# Designing a minibinder against a halobacterial universal stress protein

Our target was a universal stress protein from Halobacteria: MQRGLVVVDKTDAHRGLIREAAEHAVGADAELVLFTTMTREEFESNAETLETIGSVENVSYDSDTALDAAANDVREFAADLLPAGVDVDVVARATDDDERADAVLDLASERDCDHVFVLGRRRSPTGKALFGDIAQRIALNFDGYVTLATS

We began with this minibinder as the reference: NEEDEKYERLKARIIKVAEEIKEAQKNGDPEKARELYRELSELLDEFKNISDGSQFLEALEILRDILEQ

Predicted starting complex, target first:
């Protein structure tokens, strides 16, 4: 692993996922990219509010201001899980849930990531393996290693 | 502590200025509303520098709810 991408939401399970990815990065002397998303509706609502406040004075807020705040939120969420000396970048993008897997694949390609860390769903009551839609699409379409956490 | 007190004071001021904007608009006073928007922009820039990401996004949601009433 040279650069791993971690799909992050603010849950206890995702803290475990980040910890696992950090252990891999230490062992491989690798970099990490933490990735989170904001829905298009949430992004547009935040961007409209900032535009309203700025436009009265001809002050323009950066269109990425809301995404930067989301990225900082994830950085703080992960801060106690990331060892010193691991290079970490945090990225937030506006995407809906049904496009999130494509957004992960796009970012992994753009950043030359060779490993993706993502939560899968729990096994079904019948004991058959059950992946979530995002984990399944990533596993089928990513050219590299995928780590699925299924807790 | 002193940073928590600054955060709460600035957040409260931001909310109050937003409410005063709505009052100025209701009273048909566009010059007052414009002055208050300038103050709000300055306060929000300061708030961005002292808040974390979730605090800033929460403030945007509150401001949207007030200003779009």
């Amino acid at each position: 692993m040279q650069r791993g991408l971690v799909v992050v939401d603010k849950t206890d399970a995702h803290r475990g996922l980040i910890r696992e990815a950090a252990e891999h990065a230490v062992g491989a002397d690798a970099e990490l990219v933490l990735f989170t998303t904001m829905t298009r509706e949430e992004f547009e609502s935040n961007a409209e509010t900032l535009e309203t406040i700025g436009s009265v004075e001809n002050v323009s807020y950066d269109s990425d201001t809301a995404l930067d705040a989301a990225a900082n939120d994830v950085r703080e969420f992960a801060a106690d899980l990331l060892p010193a000396g691991v290079d970490v970048d945090v990225v937030a993008r506006a995407t809906d849930d049904d496009e999130r897997a494509d957004a992960v694949l796009d970012l992994a390609s753009e950043r030359d990531c060779d490993h993706v860390f993502v939560l899968g769903r729990r096994r079904s009551p019948t004991g058959k393996a059950l992946f979530g839609d995002i984990a399944q699409r990533i596993a089928l379409n990513f050219d590299g290693y995928v780590t699925l956490a299924t807790s | 502590n002193e940073e928590d007190e600054k955060y709460e004071r600035l957040k409260a001021r931001i909310i109050k200025v937003a409410e005063e904007i709505k009052e100025a608009q209701k009273n048909g006073d566009p010059e007052k509303a414009r002055e208050l928007y300038r103050e709000l922009s300055e306060l929000l820039d300061e708030f961005k520098n002292i808040s974390d990401g979730s605090q800033f996004l929460e403030a945007l949601e509150i401001l949207r709810d007030i200003l779009e009433q």

The structures were computed, so every binding effect here is a prediction rather than a measurement.

## 1. R34K

We started in the binder's helix 2 with R34K, where arginine grazed target V56 and E57. The variant was expected to bind about as avidly as the reference, which stayed. Lysine brushed only V56, suggesting that the touch on E57 mattered little.

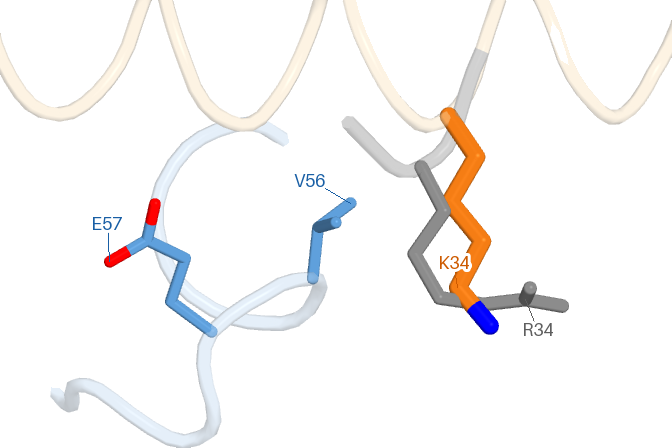
R34K beside target V56 and E57, with the old side chain gray, the new one orange and target residues blue. Only one of the repeated predictions is pictured each time, with dashes for its possible hydrogen bonds; the text goes by what most predictions agree on, which may be fewer bonds.

## 2. Y37F/R38Y/L40I/L63Q

Next came Y37F/R38Y/L40I/L63Q. Binder Y37 had rested against target T52, I53 and V56, while R38 formed a salt bridge with target E57. Binder L40 met target I53, and L63 skimmed target T49 and I53.

The model said these substitutions greatly weakened the interface. It could not place the binder reliably, so no contacts pointed to a culprit.

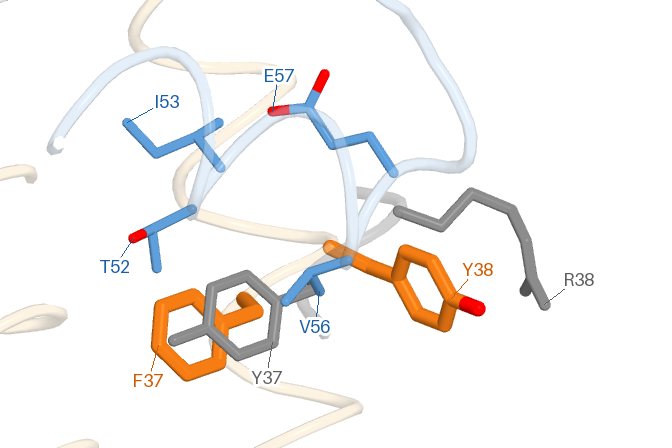
Y37F and R38Y with target T52, I53, V56 and E57.

## 3. R38K

R38K changed only the arginine paired with target E57. With it installed, the binder was predicted to be roughly equivalent, and the reference stood. Lysine hardly reached E57, so the salt bridge seemed dispensable.

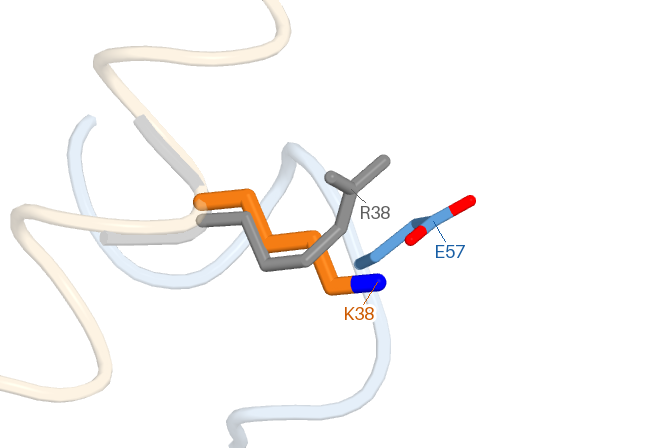
R38K beside target E57.

## 4. D52S

D52S replaced a binder loop aspartate lying near another acid, target E76. It appeared to improve predicted binding and entered the reference. Serine made only light contact with E76, so the likely benefit was relief of repulsion between negative charges.

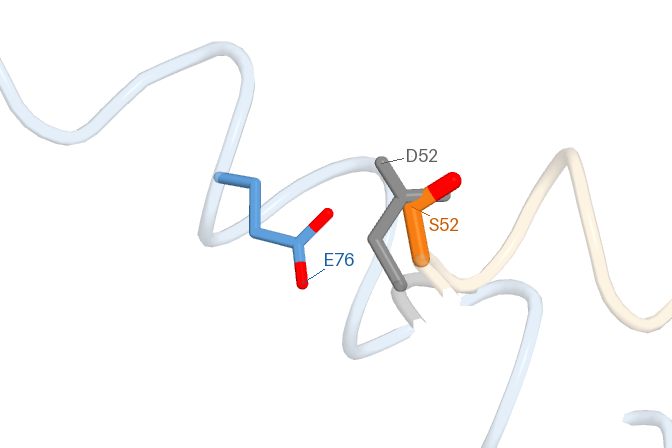
D52S beside target E76.

## 5. R34M/R38Y/L63F/R64Q

R34M/R38Y/L63F/R64Q spanned two helices. Binder R34 and R38 had met target V56 and E57, respectively. Binder L63 brushed target T49 and I53, and R64 brushed target S45, N46 and T49.

The computed interaction lost considerable strength against the reference. No dependable arrangement emerged, leaving the cause unresolved.

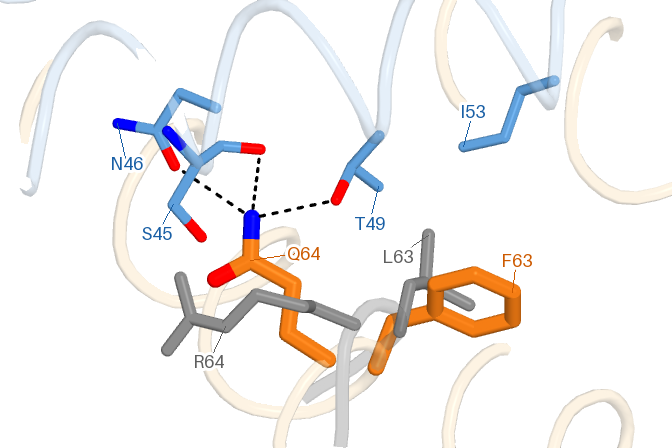
R64Q and L63F with target S45, N46, T49 and I53.

## 6. L57D/L60F

L57D/L60F took us along helix 3, where binder L57 sat against target A69 and A70, and L60 against target N46 and L50. In the model, this sequence bound far more loosely, and its position was uncertain. Burying a charge against alanines could have been costly, as could crowding by phenylalanine, but the two were not separated.

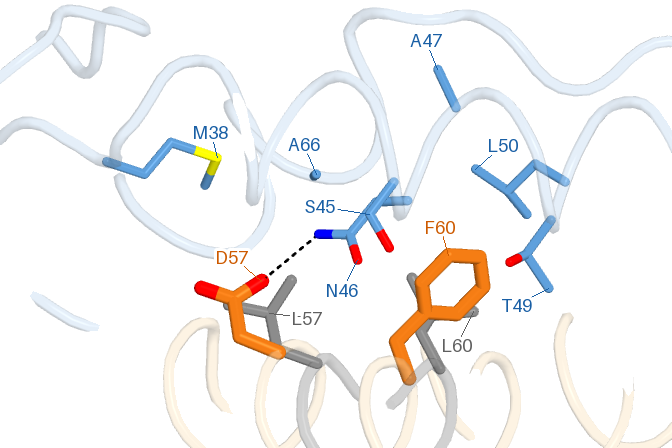
L60F and L57D with target M38, N46, T49, L50 and A66.

## 7. D45A

D45A trimmed a helix 2 aspartate that just reached target Y61. This binder was expected to bind about as avidly as the reference, which we kept. Alanine made similarly faint contact, suggesting that the acid contributed little.

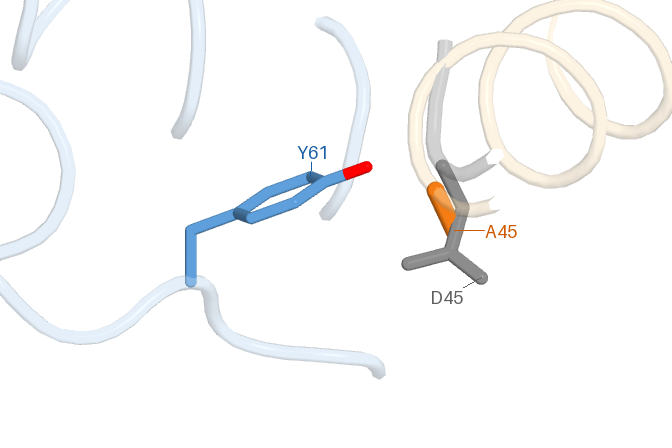
D45A beside target Y61.

## 8. Y37S

Y37S removed the binder ring lying across target T52, I53 and V56. The model said this weakened the interface. Serine retained only V56, so the ring's broad coverage of this largely nonpolar patch probably mattered.

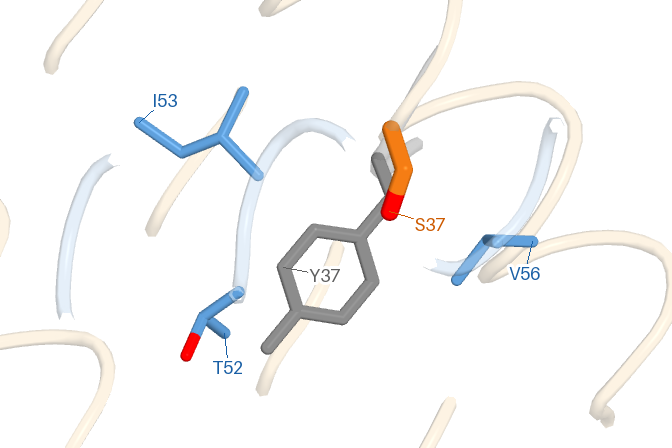
Y37S with target T52, I53 and V56.

## 9. R38L/D45M

R38L/D45M replaced the arginine bridging to target E57 and the aspartate grazing target Y61. With both installed, the binder was predicted to be about equivalent, and neither was kept.

Binder L38 now leaned on target V56, and L63 on target I53. Binder M45 lay against target Y61 and shared a backbone hydrogen bond with it. So new contacts did not guarantee a predicted gain.

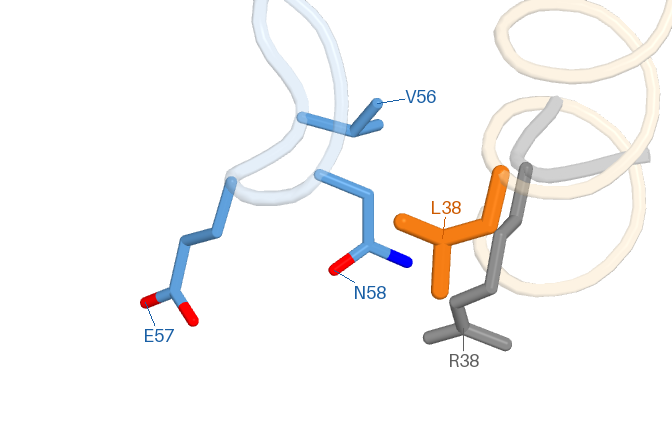
R38L with target V56, E57 and N58.

## 10. S41M/L60W

S41M/L60W enlarged two binder residues. S41 had shared a backbone hydrogen bond with target Y61, while L60 nestled against target N46 and L50. The pair appeared to impair predicted binding severely. Without a trustworthy complex, crowding at either site remained only a plausible explanation.

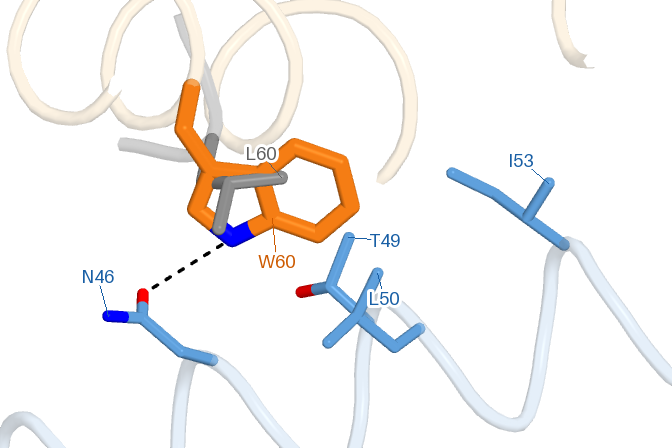
L60W with target N46, T49, L50 and I53.

## 11. P30E/S54A

P30E/S54A changed a helix 2 proline with no lasting target contact and a helix 3 serine that skimmed target K10 and D73. The computed interaction gained strength over the reference, and we carried both forward.

Binder E30 stayed clear, A54 brushed target D73 and E76, and binder F56 gained contact with target A69. Both new residues generally suit helices and may have steadied the binder, though neither was tested alone.

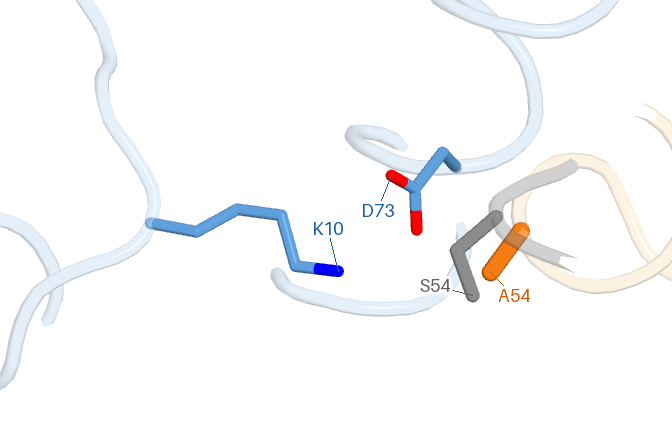
S54A with target K10 and D73.

## 12. R34A/F56I/L67W/Q69Y

Then came R34A/F56I/L67W/Q69Y. Binder R34 had contacted target V56, F56 target T65 and A69, and L67 target I53; the terminal Q69 had no regular partner. This sequence was modelled as binding much more loosely.

Binder A34 only grazed target V56 and E57, and I56 lost target T65. Binder W67 kept target I53, and Y69 remained free. Thinner packing perhaps outweighed a hydrogen bond gained between binder S41 and target Y61.

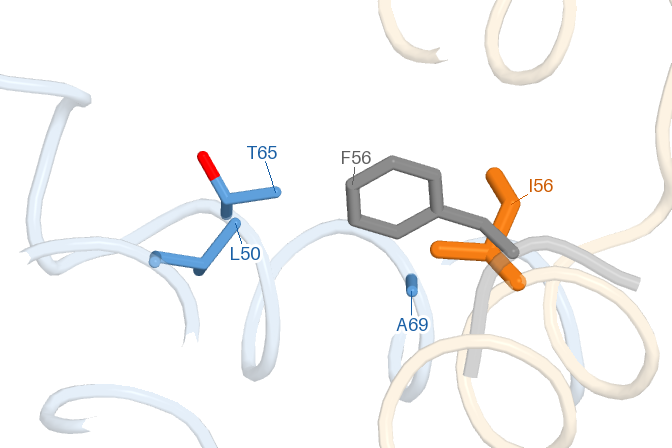
F56I with target L50, T65 and A69.

## 13. K6Y/S41A/D45A/K48F

In K6Y/S41A/D45A/K48F, only K6, in helix 1, lay outside the interface. Binder S41 had its backbone hydrogen bond with target Y61, D45 brushed that tyrosine, and K48 met target T65. The variant was expected to bind more avidly than the reference and replaced it.

Binder A41 kept the bond and tucked against target I53 and V59, while A45 gained a backbone hydrogen bond with target Y61. Binder F48 still met target T65, and Y6 stayed clear. A closer nonpolar fit seemed likely, although D45A alone had made little difference earlier.

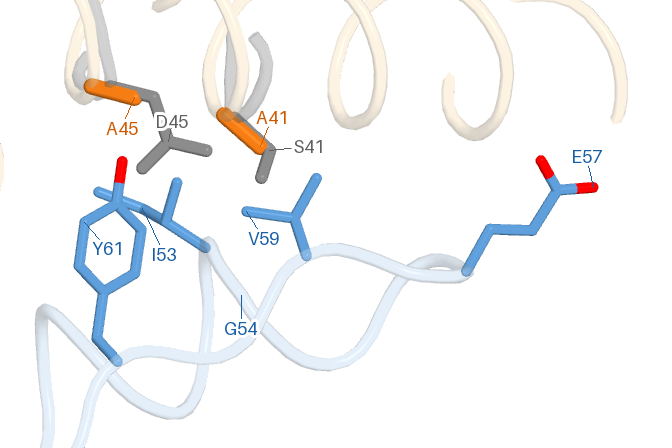
S41A and D45A with target I53, V59 and Y61.

## 14. Y37F/A41M/S52T/R64F

Y37F/A41M/S52T/R64F revisited familiar ground. Binder Y37 had covered target T52, I53 and V56, and A41 met target I53, V59 and Y61. Binder S52 grazed target E76, while R64 lay against target S45 and T49 and hydrogen-bonded to N46. The model said the interface weakened sharply.

Binder F37 kept the ring's partners, T52 pressed against target E76, and binder E68 gained target E48 and T52. But M41 traded target V59 for E57, and F64 retained only target S45. Target Y61 lost its backbone hydrogen bonds with binder positions 41 and 45 and its contact with binder L44. Methionine may have wedged that region apart.

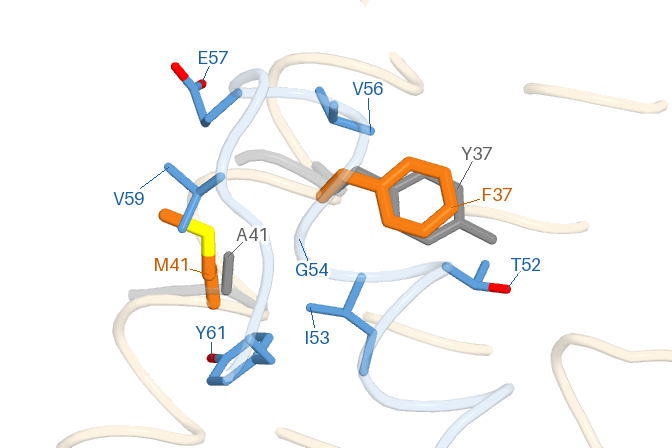
A41M and Y37F with target T52, I53, V56, E57, V59 and Y61.

## 15. L40V/L44I/F56P/L57M

L40V/L44I/F56P/L57M reshaped the binder's nonpolar face. L40 and L44 had touched target I53, with L44 also reaching Y61. Binder F56 met target L50, T65 and A69, and L57 met target A66, A69 and A70.

With these installed, the binder was predicted to be far inferior, and its placement was unreliable. Proline and beta-branched residues can unsettle helices, which offered one possible reason.

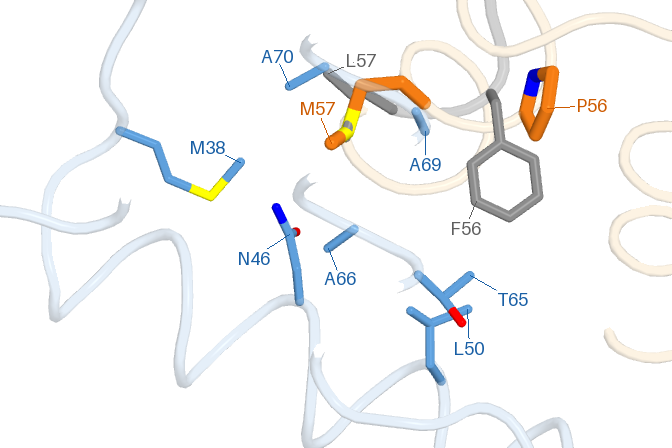
L57M and F56P with target L50, T65, A66, A69 and A70.

## 16. N1S/Y7V

N1S/Y7V altered the binder's first residue and one in helix 1, neither in sustained contact with the target. The pair appeared to improve predicted binding and joined the reference. Neither replacement engaged the target, so contacts did not explain the gain.

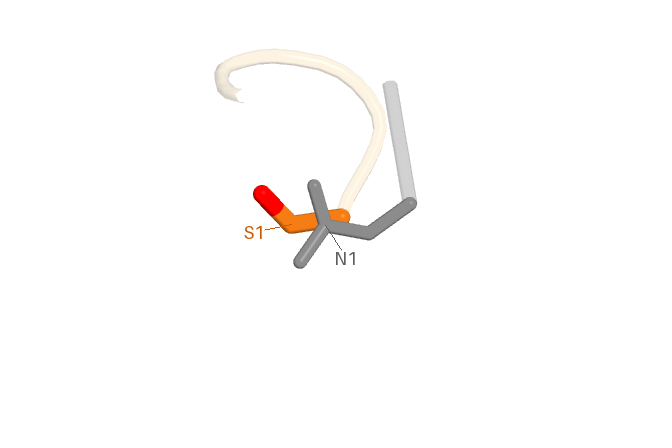
N1S, with no target residue near enough to draw.

## 17. Y37V/R64L

Y37V/R64L replaced the ring covering target T52, I53 and V56, and an arginine now just brushing target S45 and T49. The computed interaction lost a great deal of strength against the reference. No reliable complex emerged, but losing the ring plausibly contributed, as with Y37S.

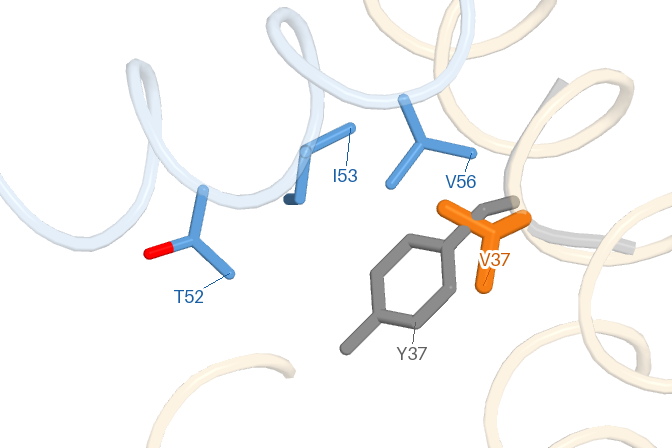
Y37V with target T52, I53 and V56.

## 18. Y37V/A54I/F56I/E68V

Y37V/A54I/F56I/E68V changed that same ring and three helix 3 residues. Binder A54 had skimmed target K10, D73 and E76, F56 met target T65 and A69, and E68 sat near the like-charged target E48.

In the model, this sequence bound far more loosely, with no clear placement. Removing two aromatic rings may have overwhelmed any relief of repulsion.

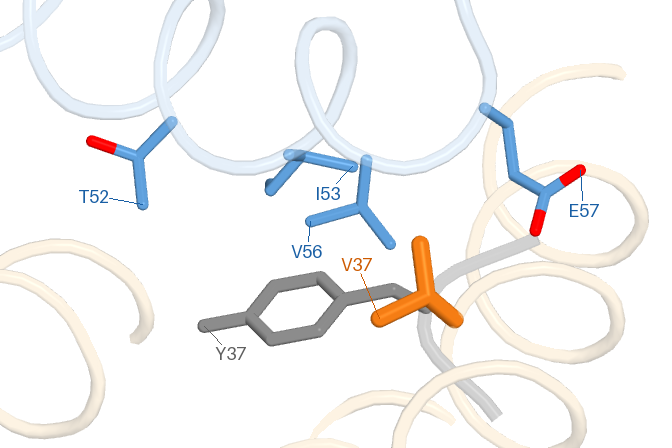
Y37V with target T52, I53, V56 and E57.

## 19. I14Q/F47Y/A59M/E61P

I14Q/F47Y/A59M/E61P spread across all three binder helices, at positions lacking persistent target contacts. The variant was expected to bind more avidly than the reference and took its place. The replacements also lacked such contacts, leaving the gain unexplained, particularly with a proline entering helix 3.

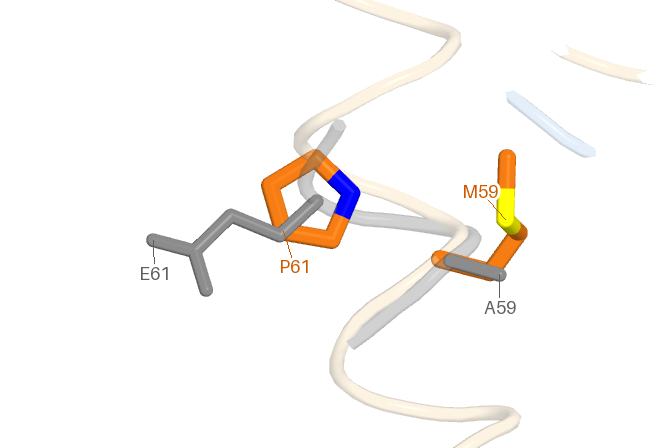
E61P and A59M, with no target residue near enough to draw.

## What this target wanted

That last variant was the best overall, predicted to bind far better than the starting design: SEEDEYVERLKARQIKVAEEIKEAQKNGDEEKARELYRELAELLAEYFNISSGAQFLEMLPILRDILEQ

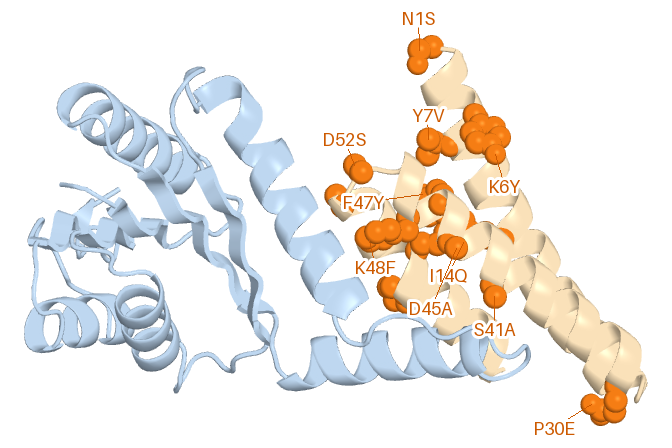
The final complex, with the target pale blue, the binder pale orange and side chains changed from the start as orange spheres.

So what did the predictions favor? Chiefly, they favored a nonpolar face on helices 2 and 3. Binder Y37, L40, A41, L44, L63 and L67 gathered around target I53, with a broad ring preferred at position 37. Small alanines at binder 41 and 45 accommodated backbone hydrogen bonds with target Y61. The binder's larger F48, F56 and L57 covered the target helix from T65 to A70, while its L60 met target N46 and L50.

At the edges, the predictions favored neutral serine over aspartate at binder 52, near target E76. Binder R64 supplied a hydrogen bond to target S45, whereas R34 and R38 each tolerated lysine. Some gains came from outside the interface altogether.

The clearest things to avoid were an acid facing target E76 and loss of the ring at binder 37. The predictions also disfavored bulk at binder 41 or 60 and replacement of F56, L57 or R64, although those warnings came only from combined substitutions.